# Substitutions in a nanobody against RNA polymerase sigma-70 factor

The target is a bacterial RNA polymerase sigma-70 factor.

Target sequence: MGKEEFKRLFDTHFDAIRRYLYYRCSDTELASDVAQDLFTRIWEKQMDIDPLKDKALLYKMASDMIVSKFRRKKIEMNYAGSIVFTNDDSSVSDQVEYEELARKYSSTLVKMPEKQRTAYMMSREESLKYSEIAERLNISVKAVEKRMAGALELLRRELSI

Starting nanobody, numbered sequentially along the chain: QVQLVETGGGLVQTGGSLRLSCKASGRTSRIFAEGWFRQAPGKERDFVAKIEVLAGVTTYADSVKGRFTISRDNASNMVYLLMNNLKPEDTAVYYCAAFDLEAPDHEDPDNVNYWGQGTQVTVSS

Folding the sequences together gives this model.
């Protein structure tokens, strides 16, 4: 793999891989470190990776690397701190109601089983179709649907609105 | 039920700007995402932009990126589409759209749960 081809692979996939790792572990520094280590390894080993055809390989390599460093009891998803976009500056009363709903949403994502949270976040934060999630995670579309169904049921139950 | 009402359409010259507004009323707690689609004469409804209600994450069609901005005022249940640097190909009826929690692909008009009536935007050369 040449220098230009590696730069294209990096520019195309680095941030998506880093976000995927964050969805799994809720640790921004760990997700970034693992993503950097992955791409360093690809370069050092001169791996031939097609940025369009080998997405599943990238996600599998990332998954294998994060599993070895995974510390479940310390992992807590800080959704509000990492992805929050403040798109209004409303009155104090309105702000309190919105913050309460947003806090319920974030806490639900934190307690969600990792596989469900990852599929949900890839669908809603990355705007990926179920077939694209299935390809990247190397699972069936039916498995994606099952994970999404579980995520949506938990959200529906916890948000009770 | 949920009702969506668009305002702000009209005639504008190439390079001009418009801001569309969409007011949601009724059982608005069922809305988890909102967006805009547009339909040019003889064409299907095409995705323009969406915003997630709770996360605030925005997504845009490639043809409007950098020119259009979607935003939401949670207190008033208003969604806005600020359209800058308008081009004749932006001429269409613009529809406000809303999605419930279960809607799977927000870029597919078949998955929209609630539609507004539409507002005409015409961009003259």
């Amino acid at each position: 793999m040449g220098k230009e081809e590696f730069k294209r692979l990096f520019d195309t996939h680095f941030d998506a891989i880093r976000r995927y790792l964050y969805y799994r572990c809720s640790d921004t520094e760990l997700a970034s470190d693992v993503a950097q280590d992955l791409f360093t390894r690809i370069w050092e080993k001169q791996m031939d990776i097609d940025p369009l055809k080998d997405k599943a390989l990238l996600y599998k390599m990332a998954s294998d690397m994060i599993v070895s460093k995974f510390r479940r009891k310390k992992i807590e998803m800080n959704y509000a701190g990492s992805i929050v976009f403040t798109n209004d500056d409303s009155s104090v009363s309105d702000q309190v109601e919105y913050e309460e709903l947003a806090r319920k949403y974030s806490s639900t994502l934190v307690k969600m089983p990792e596989k469900q949270r990852t599929a949900y976040m890839m669908s809603r934060e990355e705007s990926l179709k179920y077939s694209e999630i299935a390809e990247r995670l190397n699972i069936s579309v039916k498995a994606v649907e099952k994970r999404m169904a579980g995520a949506l049921e938990l959200l529906r139950r916890e948000l009770s609105i | 039920q949920v009702q969506l009402v668009e305002t702000g359409g009209g005639l504008v010259q190439t390079g001009g700007s418009l801001r569309l507004s969409c007011k949601a009323s009724g059982r608005t707690s069922r809305i988890f995402a909102e967006g805009w689609f547009r339909q040019a004469p003889g064409k299907e409804r095409d995705f323009v932009a969406k915003i997630e209600v709770l996360a605030g994450v925005t997504t845009y069609a490639d043809s409007v990126k950098g020119r259009f901005t979607i935003s939401r005022d949670n207190a008033s249940n208003m969604v806005y589409l600020l359209m800058n640097n308008l081009k004749p190909e932006d001429t269409a009826v613009y529809y406000c759209a809303a999605f419930d929690l279960e809607a799977p692909d927000h870029e597919d008009p078949d998955n929209v749960n609630y539609w507004g009536q539409g507002t005409q935007v015409t961009v003259s050369s």

The structures and changes in binding described here are all computed predictions, not experimental observations.

## 1. L101V

Were the binder to take on L101V, the predicted result would be weaker binding. In the parent, here the starting design, Leu101 of CDR3 rests against Leu152, Leu155 and Arg156 on a target helix, while its backbone hydrogen-bonds to target Arg124.

The variant cannot be placed reliably on the target, so its contacts are unknown. Valine is shorter and branches next to the backbone, and probably cannot reach as far into this largely nonpolar patch. The leucine stays.

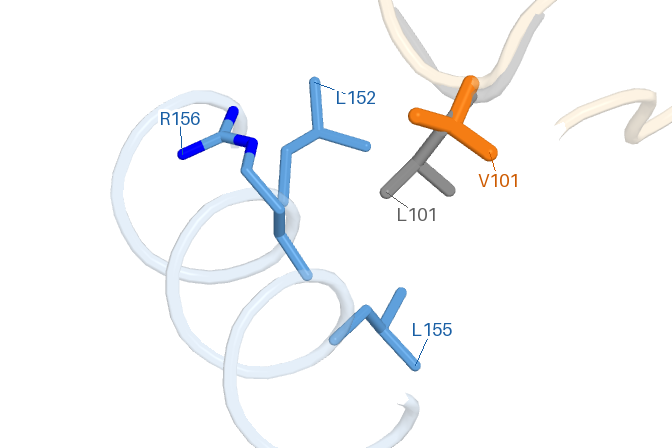
L101V laid onto the parent's pose near target Leu152, Leu155 and Arg156, with the old side chain gray, the new one orange and target residues blue. Here and below, any dashes link polar atoms that lie close in one sampled model; the discussion ignores those that don't recur across predictions.

## 2. A33T

When A33T is applied, the modelled interaction with the target strengthens. Neither alanine nor threonine at this CDR1 position makes a persistent contact with the target, so the contacts do not explain the gain. An effect on the shape of the loop is possible, but that is conjecture. This variant becomes the parent.

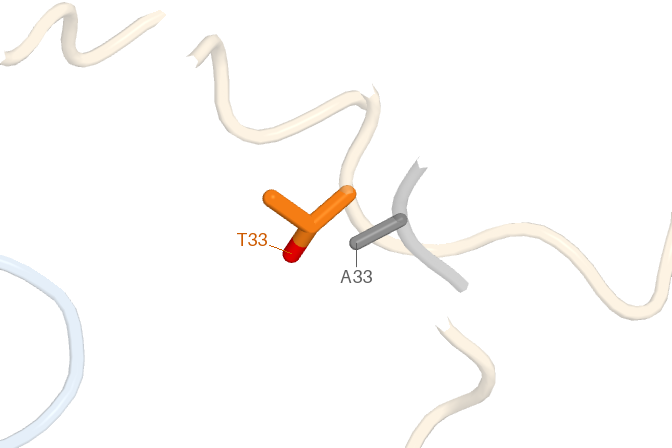
The A33T substitution, with no target residue near enough to be drawn.

## 3. A55Y

With A55Y, the binder is predicted to rank far below the parent. Ala55 in CDR2 lightly brushes target Tyr79, Ile83, Tyr105 and Glu125, whereas the tyrosine variant has no dependable bound pose. A methyl group already within reach of those neighbours probably has little room around it, and a phenol ring would crowd them. The substitution is dropped.

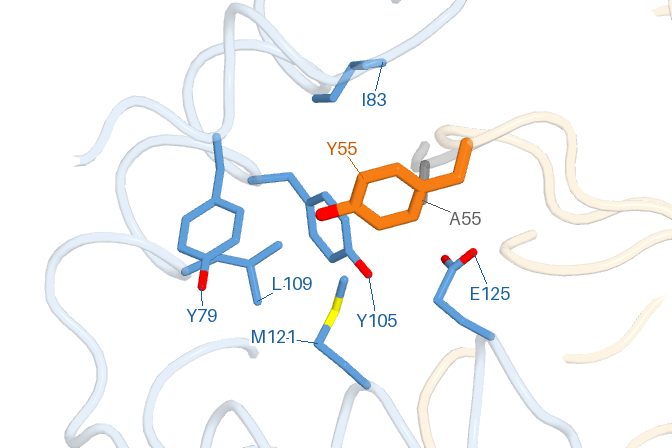
A55Y among target Tyr79, Ile83, Tyr105, Leu109, Met121 and Glu125.

## 4. E102D

The thing to know about E102D is that it leaves the predicted interaction about where it was. Glu102 in CDR3 forms a salt bridge with target Arg156, and aspartate keeps it despite being one methylene shorter. The binder shifts on the target, and its Leu54 picks up packing against target Ala102. Either acid seems able to serve the flexible arginine, and the parent keeps its glutamate.

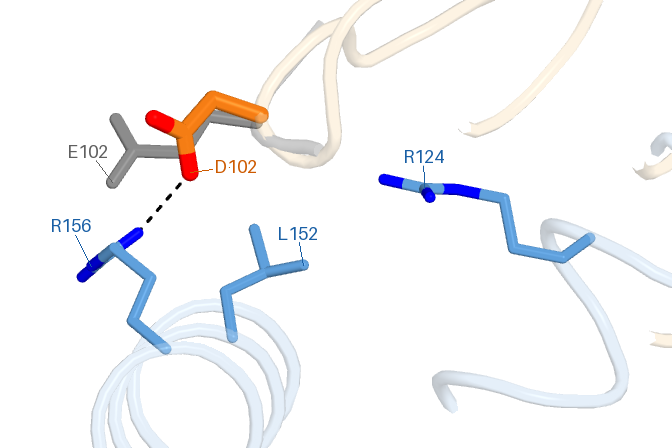
E102D beside target Arg124, Leu152 and Arg156.

## 5. H106L

H106L is worth a look, because it is expected to impair binding. His106 in CDR3 lies against target Arg124, and so does the leucine, although the pose moves. A flat, polar imidazole may suit the arginine better than a branched aliphatic group does, but with the contact preserved the cause is uncertain. Histidine is retained.

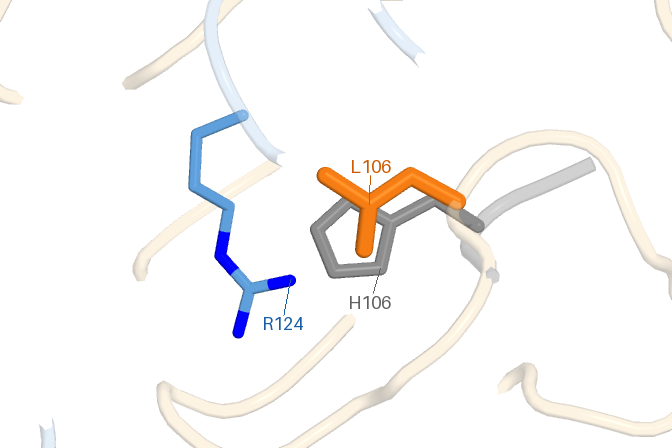
H106L next to target Arg124.

## 6. G56L

The G56L variant is predicted to associate about as readily as the parent. Gly56 in CDR2 has no lasting contact with the target, and leucine only grazes target Tyr98. Elsewhere, binder Glu107 gains a hydrogen bond to target Ser127. The added side chain presumably buries too little surface to matter, and it is not carried forward.

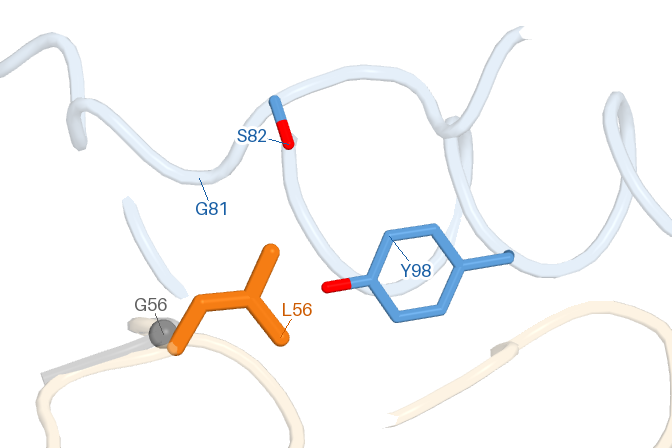
G56L with target Gly81, Ser82 and Tyr98.

## 7. F32N

Were the binder to carry F32N, the computed result would be a large loss of binding. Phe32 in CDR1 sets its ring against target Leu159 and Ile161, and with asparagine there, no convincing pose emerges. A small polar amide is a poor partner for two aliphatic side chains, so the substitution probably removes a hydrophobic anchor. The parent is unchanged.

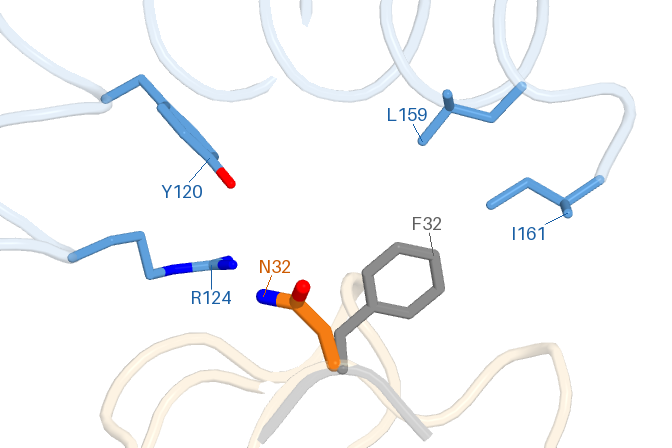
F32N laid onto the parent's pose, with target Tyr120, Arg124, Leu159 and Ile161.

## 8. A55S

When A55S is applied, binding is expected to strengthen. Where the binder's alanine only skimmed its neighbours, serine makes a hydrogen bond to target Glu125. A hydroxyl appears small enough for a space that tyrosine may overfill, and it gives the carboxylate a donor.

Other contacts adjust too. Binder Leu54 gains packing against target Ala102. Around target Ser127, binder Lys50 and Thr59 lose their hydrogen bonds, Thr59 packs there instead, and binder Glu107 gains a hydrogen bond. The benefit may therefore go beyond the serine's own bond. A55S joins A33T in the new parent.

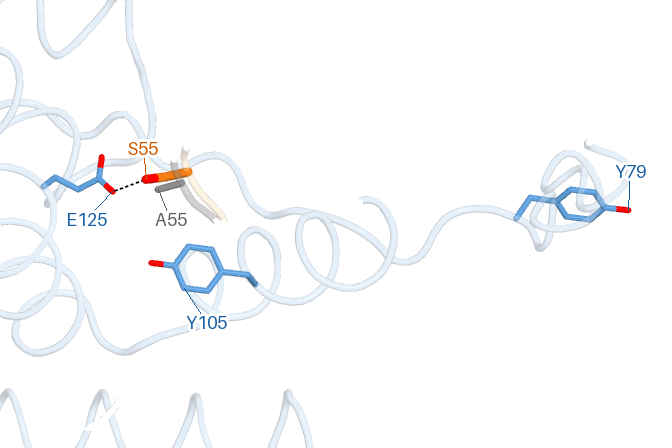
A55S with target Tyr79, Tyr105 and Glu125.

## 9. E102D on the Ser55 parent

With E102D, the binder is again predicted to rank alongside its parent. Aspartate preserves the glutamate's salt bridge to target Arg156, and binder Lys50 recovers its hydrogen bond to target Ser127. The same outcome in two backgrounds suggests that this position is fairly indifferent to the length of the acid. Glu102 remains.

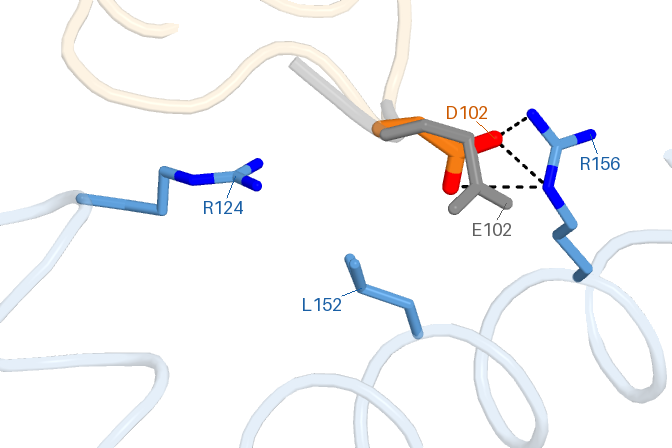
E102D shown with target Arg124, Leu152 and Arg156.

## 10. A103V

The point about A103V is that it weakens the modelled interaction. Ala103 in CDR3 hydrogen-bonds through its backbone to target Arg124, while valine makes only glancing contact with that residue. Nearby, binder Leu101 loses its packing against target Arg156, and binder Asp105 comes away from target Lys129.

Binder Thr33 gains a hydrogen bond to target Arg124, and binder Lys50 and Thr59 bond to target Ser127, the threonine giving up its packing there. These evidently do not compensate. The likely reading is that extra bulk unseats this stretch of CDR3, and alanine is kept.

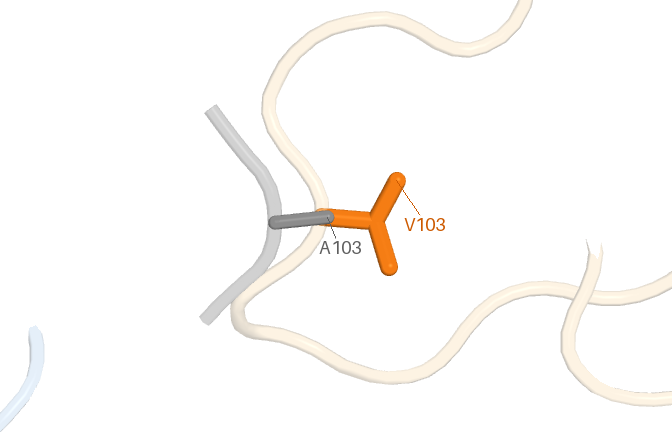
The A103V substitution, with no target residue close enough to show.

## 11. L54Y

L54Y deserves a look, because it hardly moves predicted binding. Leu54 in CDR2 nestles against the target's helical residues Tyr98, Leu101, Ala102 and Tyr105, and tyrosine covers the same set. The backbone hydrogen bond from this position to target Tyr98 disappears, while binder Phe32 gains packing against target Tyr105 and binder Lys50 bonds to target Ser127. This surface seems to accept either large side chain, and the parent keeps leucine.

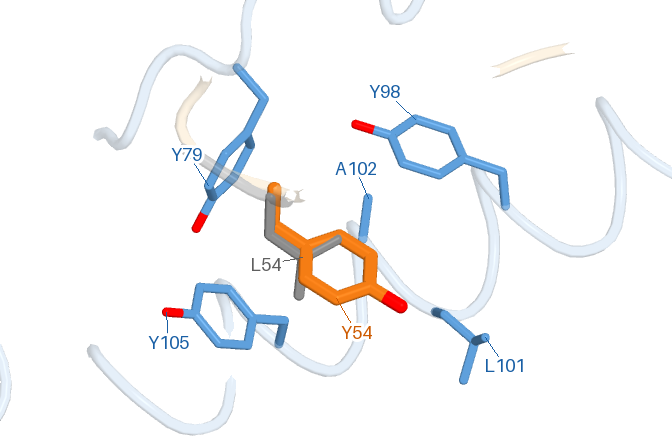
L54Y, with the parent laid onto the variant's pose, beside target Tyr79, Tyr98, Leu101, Ala102 and Tyr105.

## 12. F32L

The F32L variant is computed to bind about as readily as the parent. Leucine still reaches target Leu159 and Ile161, though more lightly than the phenylalanine ring does. Taken with F32N, this suggests that nonpolar character matters more here than aromaticity or close packing. Phe32 stays in place.

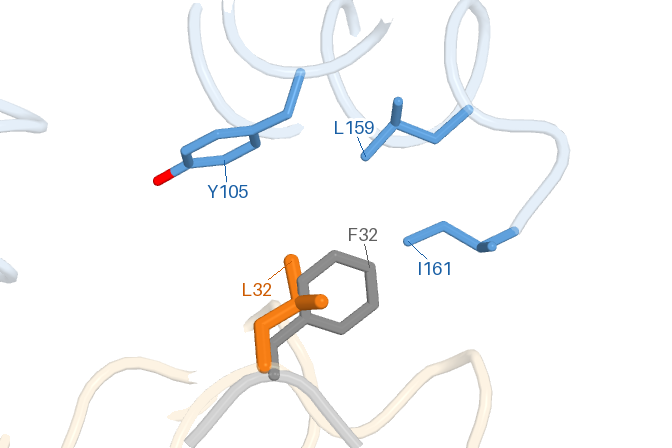
F32L near target Tyr105, Leu159 and Ile161.

## 13. A103Q

Were the binder to take on A103Q, the expected result would be poorer binding. As with valine, the backbone hydrogen bond to target Arg124 gives way to a marginal contact. Also lost are the backbone bond from binder Val53 to target Tyr98 and the packing of binder Thr59 and Leu101 against target Ser127 and Arg156, respectively.

Target Arg124 finds other partners, a hydrogen bond with binder Thr33 and a salt bridge with binder Glu52, and binder Lys50 bonds to target Ser127. Since both a polar and a nonpolar replacement fare worse despite new bonds, size is the probable problem. Ala103 is retained.

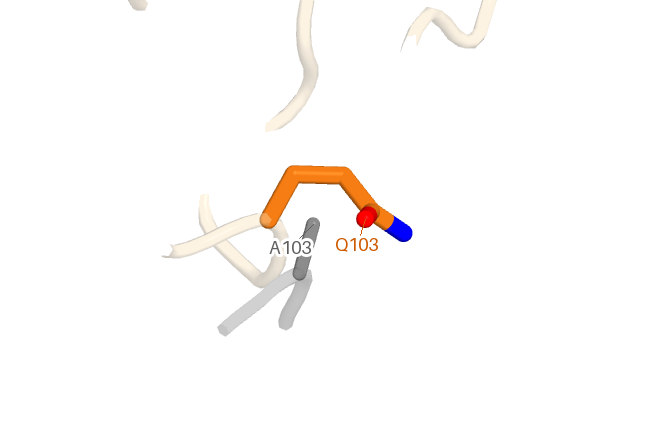
The A103Q substitution, with no target residue within drawing range.

## 14. V57T

When V57T is applied, the binder's hold on the target is predicted to tighten. Val57 in CDR2 sits against target Glu125 but can offer the carboxylate no polar group. Threonine has nearly the same shape, so it keeps the packing and adds a hydrogen bond, which plausibly accounts for the gain. Binder Leu101 also picks up contact with target Tyr120. V57T is carried into the parent.

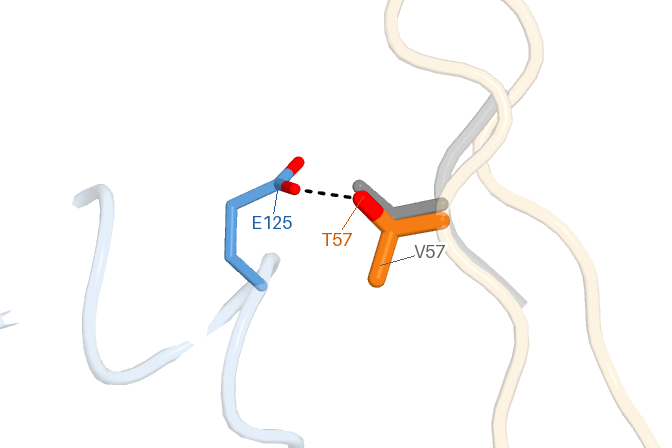
V57T beside target Glu125.

## 15. S55D

With S55D, the binder is expected to rank below the parent. The serine's hydrogen bond to target Glu125 is replaced by a close approach of two negative charges. Packing is also lost between binder Glu52 and target Arg124, binder Leu54 and target Ala102, and binder Leu101 and target Tyr120. Repulsion probably loosens the surrounding interface, and the serine is kept.

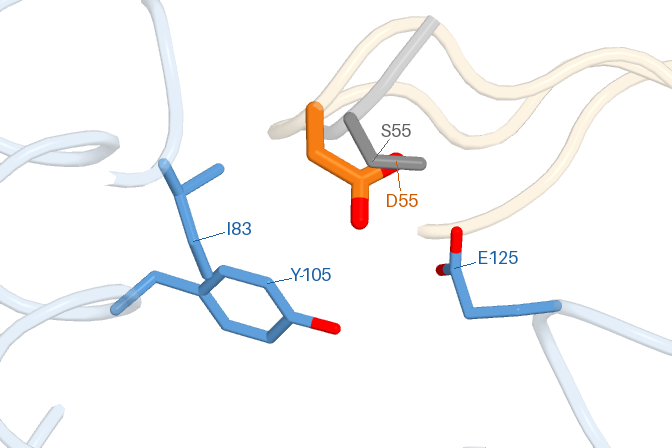
S55D with target Ile83, Tyr105 and Glu125.

## The final design and what the target favors

The best design carries A33T, A55S and V57T. It is predicted to bind far better than the starting nanobody, and its interface is modelled with confidence.

Final sequence: QVQLVETGGGLVQTGGSLRLSCKASGRTSRIFTEGWFRQAPGKERDFVAKIEVLSGTTTYADSVKGRFTISRDNASNMVYLLMNNLKPEDTAVYYCAAFDLEAPDHEDPDNVNYWGQGTQVTVSS

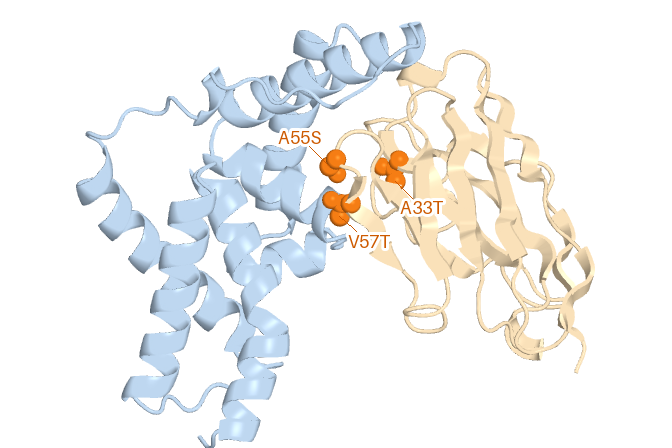
The whole final complex, with the target pale blue, the binder pale orange and the side chains from A33T, A55S and V57T as orange spheres.

The predictions favor a binder that covers the target's nonpolar patches from all three loops. Binder position 32 takes phenylalanine or leucine against target Leu159 and Ile161, and position 54 takes leucine or tyrosine along the target helix from Tyr98 to Tyr105. Binder position 101 prefers leucine's reach toward target Leu152 and Leu155.

Among the polar contacts, they favor small hydroxyl donors facing target Glu125, namely serine at binder position 55 and threonine at 57. In CDR3, either acid at 102 pairs with target Arg156, and alanine at 103 preserves the backbone bond to target Arg124. Binder Thr33 and His106 are also preferred, for reasons the contacts leave open.

The binder changes they disfavor are a small polar residue at 32, a bulky or acidic one at 55, a shorter side chain at 101 and added bulk at 103.